# Mutations in a minibinder against Lysobacter type II secretion system protein H

The target was type II secretion system protein H from Lysobacter.

Target sequence: MAVPSLVSTINRNRLSGTANELVASLQYARLEAIKRNASVEVCRSADQSTCSSGSGPWAAWIVVVPDGDGNGTANDSRVLQSFQVKSPVEVRSAVGNGKFTYRPDGFARASDTPRGAFLNTSFDICIATSYPAENLRRVRLISGGRVATDSLDGNGRCS

Starting binder sequence: SSHKLMAKLLKGYTIDAKDSEKEIVKKMKKHLKNNFVIKHMELIKVKEGMYLLMVTAYPKTDKEEDKRVHPIVLTEKDGKYLLKLLP

Backbone model:
């Protein structure tokens, strides 16, 4: 076993593992929205408890029911899942404001309305490495529902 | 380049093979910190007498977006780990 192949294998497994966790979270969030007949958000998080707006890297993500148990506290939302992104992996997303919502019909939309255009967005899961050359996984949310993952060569860079 | 700077700093540098994994990481951080901002460092045992050290870092003269993972092989010879940066 050559050491460069080991480096590529380790990093490939990390890229695939994080991409798979994200895909699983998206599918979970969609099914929970349908099951609960309620909106379920997927959002950027810094603390795995609250959504963090902004355009920077995603240190974590959470799956949240915004109107949780309705107990009237300032923190009414309920976190259903969380995932901490582990170095050296980085996650970045094209989604605006660091979140999007699956509605009760199981579709995510670009605007905050029941009849808004279906959301098309993506997540880049990346390690700044040349081992492997395909150092990036792009998870795409297509027409508010379907999820596809591509492997891409980012020239050893994540931005 | 980040690669050239890392290769320069590793040239001729060795680590005592008796050092624990924690001591190896500590010494590598100390050796690199004057020239690199280190975002992550991980030491993986490949086999007896061989480690893979992966350093995510960028030169202090550069920006965070220029960071790279630098894979460094530590191979034991004559009581010391010799360090080789992969291309």
């Amino acid at each position: 076993m050559a050491v460069p192949s080991l480096v590529s294998t380790i990093n490939r497994n990390r890229l695939s593992g994080t991409a798979n966790e994200l895909v699983a979270s998206l599918q979970y969030a969609r099914l929970e929205a349908i099951k609960r007949n309620a909106s379920v958000e997927v959002c950027r998080s810094a603390d795995q408890s609250t959504c963090s707006s902004g355009s920077g890297p995603w240190a974590a993500w959470i799956v949240v029911v915004p109107d949780g148990d309705g107990n009237g506290t300032a923190n009414d939302s309920r976190v259903l899942q969380s995932f901490q992104v582990k170095s050296p992996v980085e996650v970045r997303s094209a989604v605006g404001n660091g979140k999007f919502t699956y509605r009760p019909d199981g579709f995510a939309r670009a605007s905050d309305t029941p009849r808004g255009a279906f959301l098309n967005t993506s997540f880049d899961i990346c390690i700044a490495t040349s081992y492997p050359a395909e150092n990036l996984r792009r998870v795409r949310l297509i027409s508010g529902g379907r999820v596809a993952t591509d492997s891409l060569d980012g020239n050893g860079r994540c931005s | 380049s980040s690669h050239k700077l890392m290769a320069k700093l590793l040239k001729g540098y060795t680590i005592d093979a008796k050092d624990s994994e924690k001591e190896i990481v500590k010494k590598m951080k100390k050796h690199l910190k004057n020239n690199f901002v280190i975002k992550h460092m991980e030491l993986i045992k490949v086999k007896e007498g061989m480690y893979l050290l992966m350093v995510t870092a960028y030169p202090k003269t550069d920006k965070e977006e220029d960071k790279r993972v630098h894979p460094i092989v530590l191979t034991e010879k004559d009581g010391k780990y010799l360090l080789k940066l992969l291309p």

All structures and changes in binding described here were computed, and none was checked by measurement.

## Trial 1: D66E

The predicted effect of D66E on affinity was negligible. D66 sat in a binder loop and formed a salt bridge with the target's R157. Glutamate, longer by a methylene group, kept the bridge and also lay against the arginine. Elsewhere, binder L86 gained contact with target Y131, binder V69 lost its packing against target T129, and binder K67 was no longer near the like charge of target R92. Either acid appeared to serve, and the starting design remained the parent.

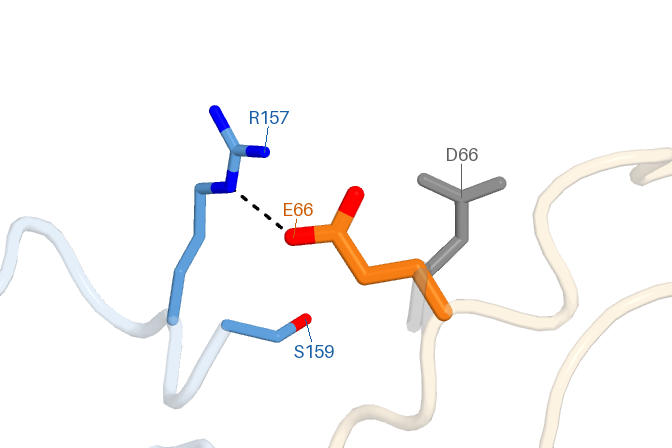
D66E is shown with the old side chain in gray, the new one in orange, and target residues R157 and S159 in blue. Only one of the repeated predictions is pictured each time, with dashes for its possible hydrogen bonds; some don't hold up in repeat predictions, and the text doesn't count them.

## Trial 2: E65S

With E65S present, the binder's hold on the target was predicted to tighten. E65, in the same binder loop, had only grazed the target's R157 and S159, and the smaller, uncharged serine kept just a marginal contact with S159. These contacts did not explain the improvement. E65S was carried forward into the new parent.

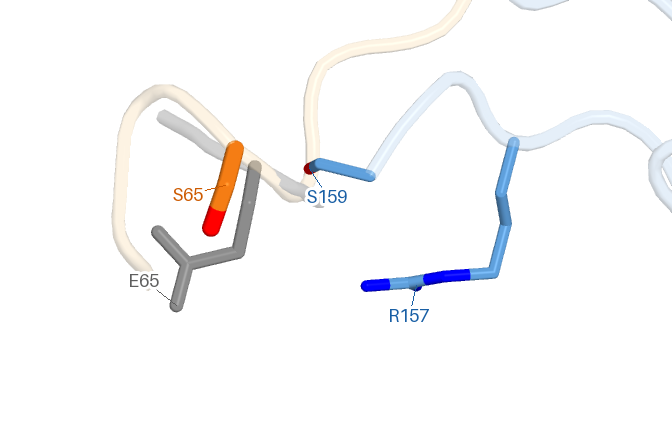
E65S is shown beside target residues R157 and S159.

## Trial 3: H40W

The H40W variant was predicted to bind much more tightly than the parent. On the binder's first strand, H40 had rested against S87 in a target loop. Tryptophan kept that contact and extended it to the neighboring P88. Aromatic rings often stack well against proline, so the broader indole probably helped by covering surface that histidine had left open. H40W joined E65S in the parent.

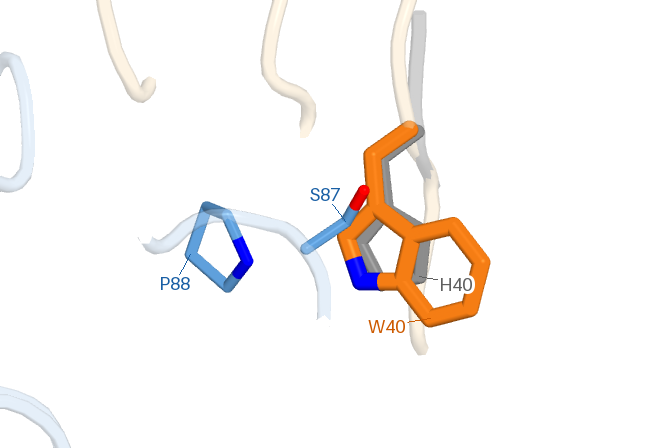
H40W is shown with target residues S87 and P88.

## Trial 4: V69Q

When V69Q was introduced, computed binding improved greatly. V69, on the binder's third strand, had made a backbone-to-backbone hydrogen bond with target A128 and packed against target T129. Glutamine preserved both interactions and added hydrogen bonds to T129 and to N11 on a target helix. Binder R68, meanwhile, lost its hydrogen bond to the backbone of target G156.

A glutamine amide can both donate and accept hydrogen bonds, whereas a valine side chain can do neither. The likely source of the gain was that it reached polar partners on both the helix and the loop of the target. V69Q was kept, giving a parent with E65S, H40W and V69Q.

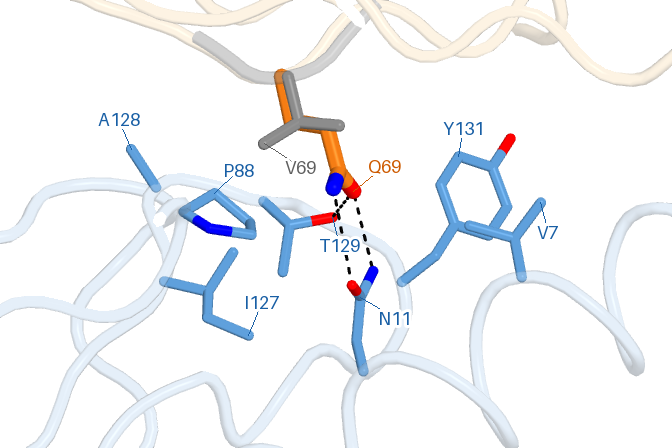
V69Q is shown among target residues V7, N11, P88, I127, A128, T129 and Y131.

## Trial 5: M50W

No real effect on affinity was expected from M50W. M50, on the binder's second strand, had only brushed the target's V3. Tryptophan settled against that valine, and binder L86 picked up a contact with it too. Extra nonpolar contact at this end of the target helix seemed to be worth little, and the mutation was not kept.

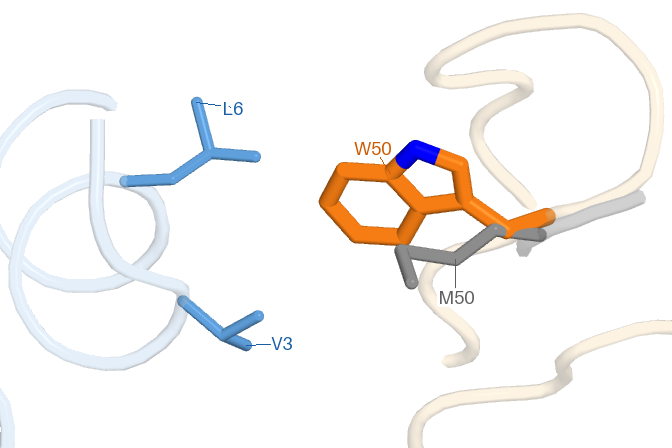
M50W is shown with target residues V3 and L6.

## Trial 6: L86A

With L86A in place, the binder's modelled grip held steady. L86, in the loop at the binder's C-terminus, had lain against the target's P4 and Y131. Alanine gave up P4 and scarcely reached Y131. Since most of the side chain could go without a clear cost, its packing probably contributed little. The parent retained L86.

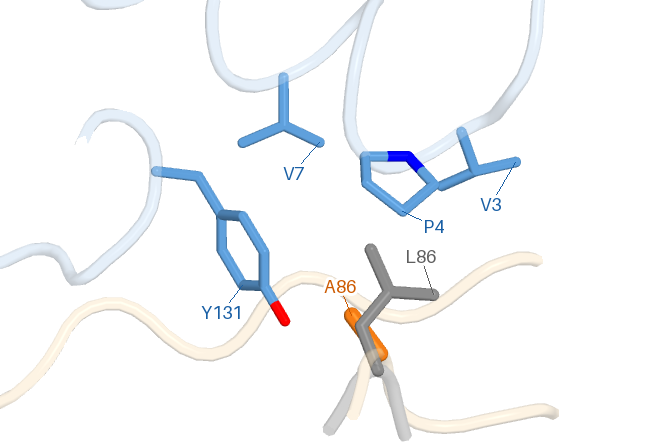
L86A is shown near target residues V3, P4, V7 and Y131.

## Trial 7: S65E

The S65E variant, which restored the starting residue, was predicted to bind about as tightly as the parent. In this parent, binder S65 hydrogen-bonded to target R157 through its backbone, and glutamate did the same. A backbone bond can survive a change of side chain, which fitted the result. Serine's earlier advantage did not reappear alongside W40 and Q69, so it may have depended on the surrounding design. S65 stayed.

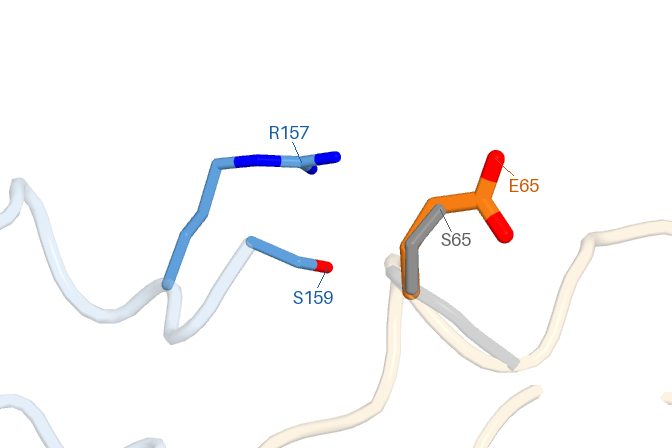
S65E is shown with target residues R157 and S159.

## Trial 8: D66E

When D66E was introduced again, now into the parent with three mutations, predicted binding stayed about the same. Both acids formed the salt bridge to target R157. Binder R68 regained its hydrogen bond to the backbone of target G156, while binder S65 lost its backbone bond to R157. The loop seemed to absorb the longer side chain by trading contacts, and D66 was retained.

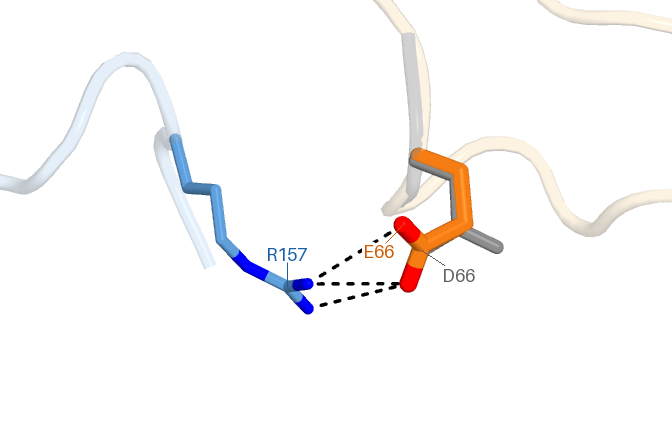
D66E is shown next to target residue R157.

## Trial 9: D66N

The computed effect of D66N on affinity was essentially nil. Asparagine resembles aspartate in shape but is neutral, and it replaced the salt bridge to target R157 with a hydrogen bond. The backbone bond from binder S65 to R157 was lost as well. A negative charge at position 66 therefore looked dispensable, at least with a polar group there to meet the arginine. The parent was unchanged.

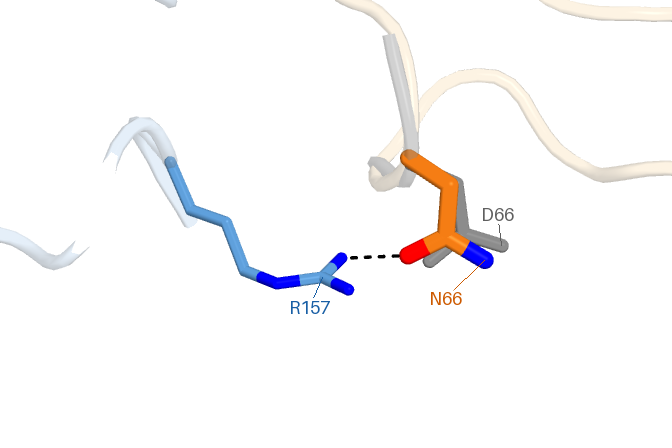
D66N is shown with target residue R157.

## Trial 10: L52R

Once L52R was present, the binder's hold was predicted to loosen sharply. L52, on the binder's second strand, had packed against V7 of the target helix. The arginine variant could not be placed reliably on the target, so its contacts were unknown. A plausible reading was that a long, charged side chain fitted poorly against this nonpolar face, where it would shed water without finding a partner for its charge. The parent kept L52.

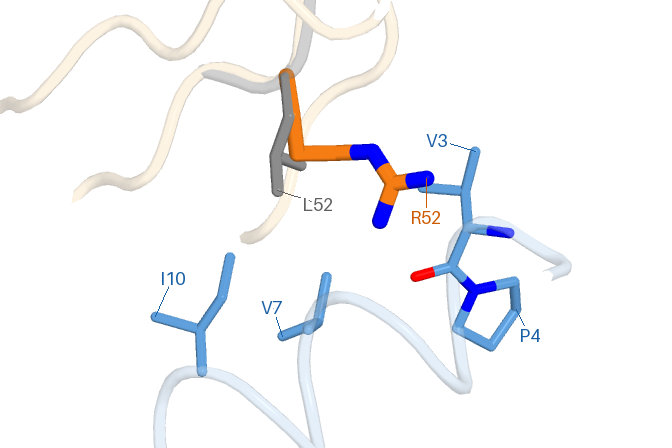
L52R is shown with the variant overlaid on the parent's pose, beside target residues V3, P4, V7 and I10.

## Trial 11: S65R

The S65R variant was modelled as binding about as well as the parent. The backbone hydrogen bond from binder position 65 to target R157 disappeared, and the new arginine put a positive charge near that same residue. Both changes would usually be unfavorable, so the contacts did not account for the tolerance, although water can screen like charges on loops. The mutation was not carried forward.

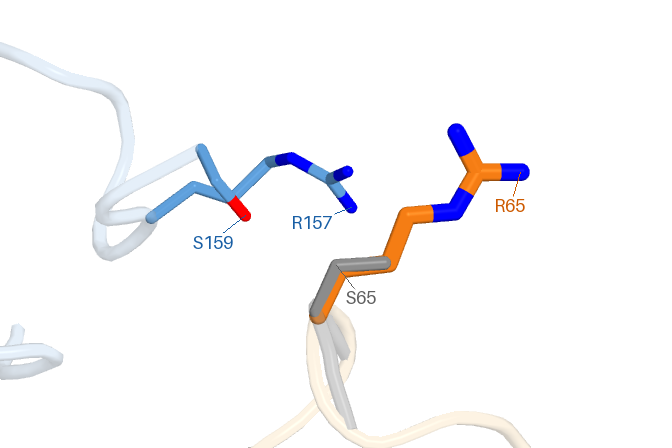
S65R is shown alongside target residues R157 and S159.

## Trial 12: R68Q

Introducing R68Q left predicted binding about where it was. R68, on the binder's third strand, had leaned on target G156 while sitting close to the like charge of target R157. Glutamine removed both the packing and the charge, leaving only a faint contact with target A128. The lost contact and the relieved repulsion may have cancelled, or neither may have mattered much. R68 remained in the parent.

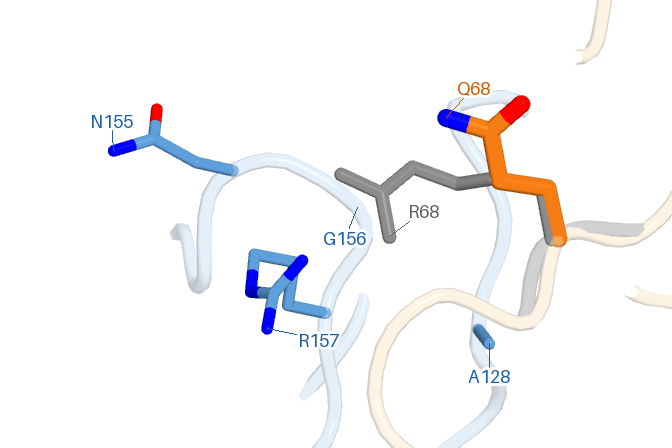
R68Q is shown with target residues A128, N155, G156 and R157.

## Trial 13: L52V

For L52V, no appreciable effect on affinity was predicted. Leucine had contacted target V7, whereas the shorter valine met target V3, and binder I44 gained packing against target I10. Taken with L52R, this suggested that nonpolar character mattered more at position 52 than exact size or a particular partner on the helix. The parent stayed as it was.

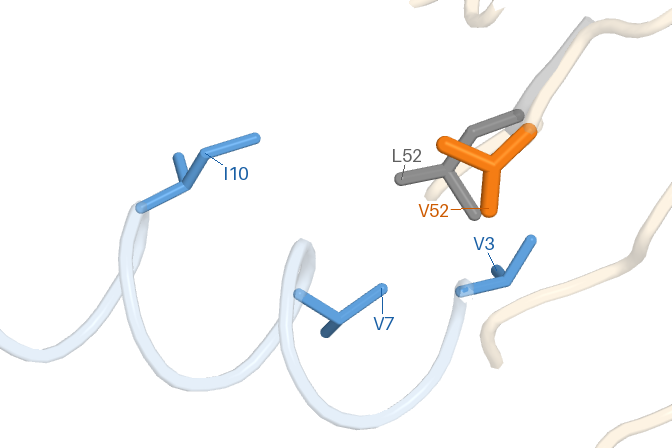
L52V is shown with target residues V3, V7 and I10.

## Trial 14: Q69I

With Q69I present, the computed hold on the target became much weaker. Isoleucine kept the backbone pairing with target A128 and packed against target P88, I127 and T129, but it could not make glutamine's hydrogen bonds to N11 and T129. Binder P71 also lost contact with target V7, as did binder L86 with target Y131.

Both nonpolar, beta-branched residues tried here, valine and isoleucine, thus fared far worse than glutamine. Wider packing apparently could not replace the amide's hydrogen bonds, though the losses elsewhere may have contributed. Q69 was retained.

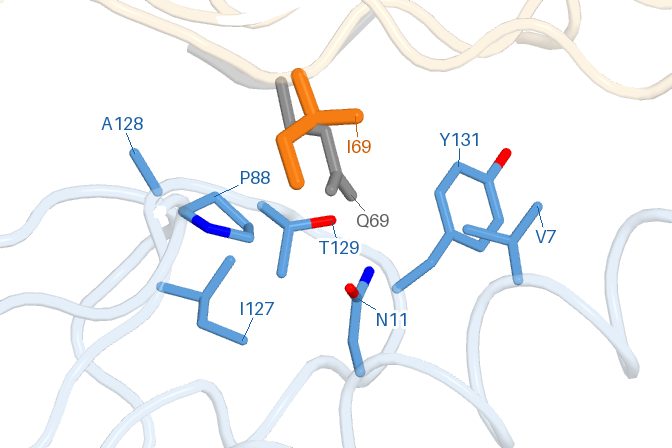
Q69I is shown among target residues V7, N11, P88, I127, A128, T129 and Y131.

## Trial 15: M50Q

The M50Q variant was expected to bind about as tightly as the parent. Like methionine, glutamine only skimmed the target's V3. With a flexible nonpolar chain, a large aromatic and a polar amide all faring alike, binder position 50 looked peripheral to the interface. M50 stayed.

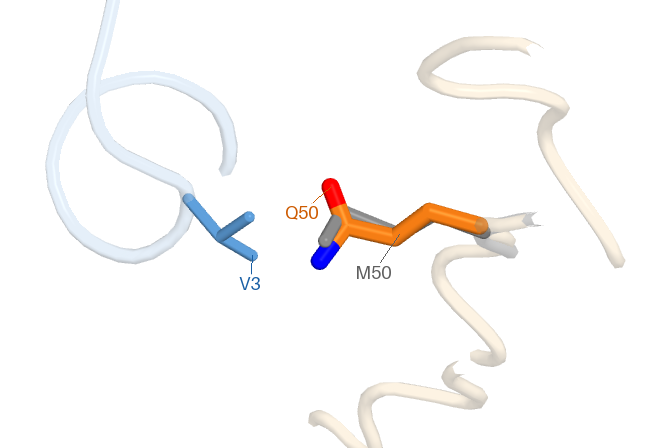
M50Q is shown beside target residue V3.

## Trial 16: K67R

When K67R was introduced, modelled binding hardly changed. From its binder loop, K67 had formed a salt bridge with E90 on a target strand, near the like charge of target R92. Arginine reproduced that arrangement and also packed against E90, while binder M54 lost contact with target V7. The two basic residues seemed interchangeable, and the parent kept K67.

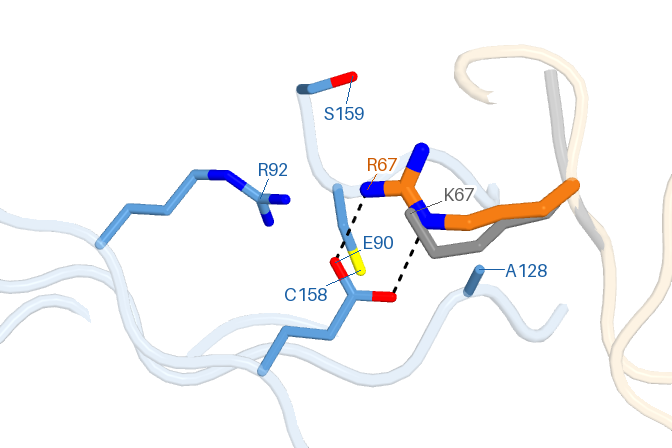
K67R is shown with target residues E90, R92, A128, C158 and S159.

## Trial 17: K67H

The predicted effect of K67H on affinity was neutral. Histidine, mostly uncharged at neutral pH, exchanged the salt bridge for a hydrogen bond and packing with target E90, and it removed the like-charge pairing with target R92. Binder R68 regained its hydrogen bond to the backbone of target G156, and binder M54 came away from target V7. A positive charge near both E90 and R92 may have brought little net benefit. The mutation was not kept.

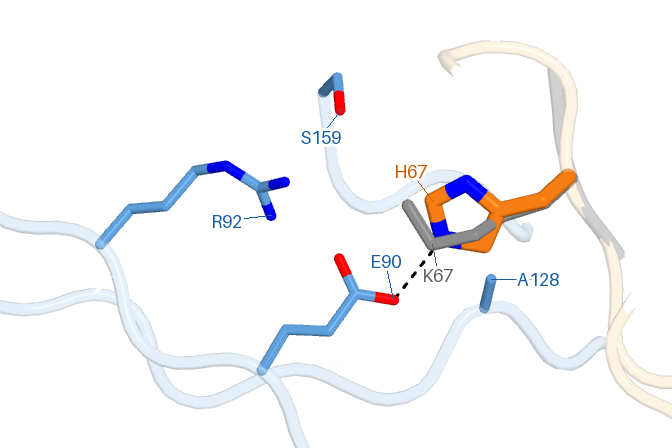
K67H is shown with target residues E90, R92, A128 and S159.

## The design with H40W, E65S and V69Q

The best design was the parent established in trial 4. It was predicted to bind far better than the starting design, and its interface was modelled with confidence.

Final binder sequence: SSHKLMAKLLKGYTIDAKDSEKEIVKKMKKHLKNNFVIKWMELIKVKEGMYLLMVTAYPKTDKESDKRQHPIVLTEKDGKYLLKLLP

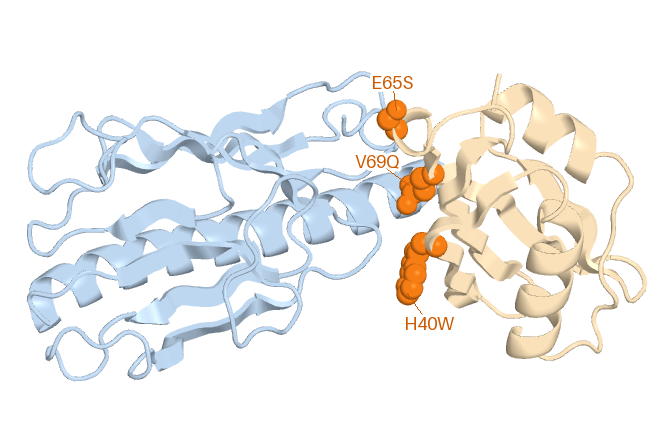
The whole final complex is shown with the target in pale blue, the binder in pale orange, and the side chains changed by H40W, E65S and V69Q as orange spheres.

## What the predictions favored against this target

The largest predicted gains came from binder positions 40 and 69. Position 40 favored a broad aromatic side chain covering target S87 and P88. Position 69 favored glutamine, with its backbone paired to target A128 and its amide bonded to target N11 and T129. Position 52 appeared to need a nonpolar side chain against the target helix, and leucine or valine served.

Binder positions 65 to 68 were more permissive. Serine at 65 helped in the starting design but showed no advantage later, and the salt bridges from 66 to target R157 and from 67 to target E90 could each give way to a hydrogen bond. Added bulk at 50 and reduced bulk at 86 made little difference.

Other modelled contacts were never probed by mutating the binder residue, so their importance remained open. These were the salt bridge from binder E42 to target R14, the packing of binder V46, M54, P71 and V73 along the target helix, and the contacts of binder P71 and P87 with target Y131.

Overall, the predictions favored keeping W40, Q69 and a nonpolar residue at 52, and avoiding arginine at 52 and valine or isoleucine at 69.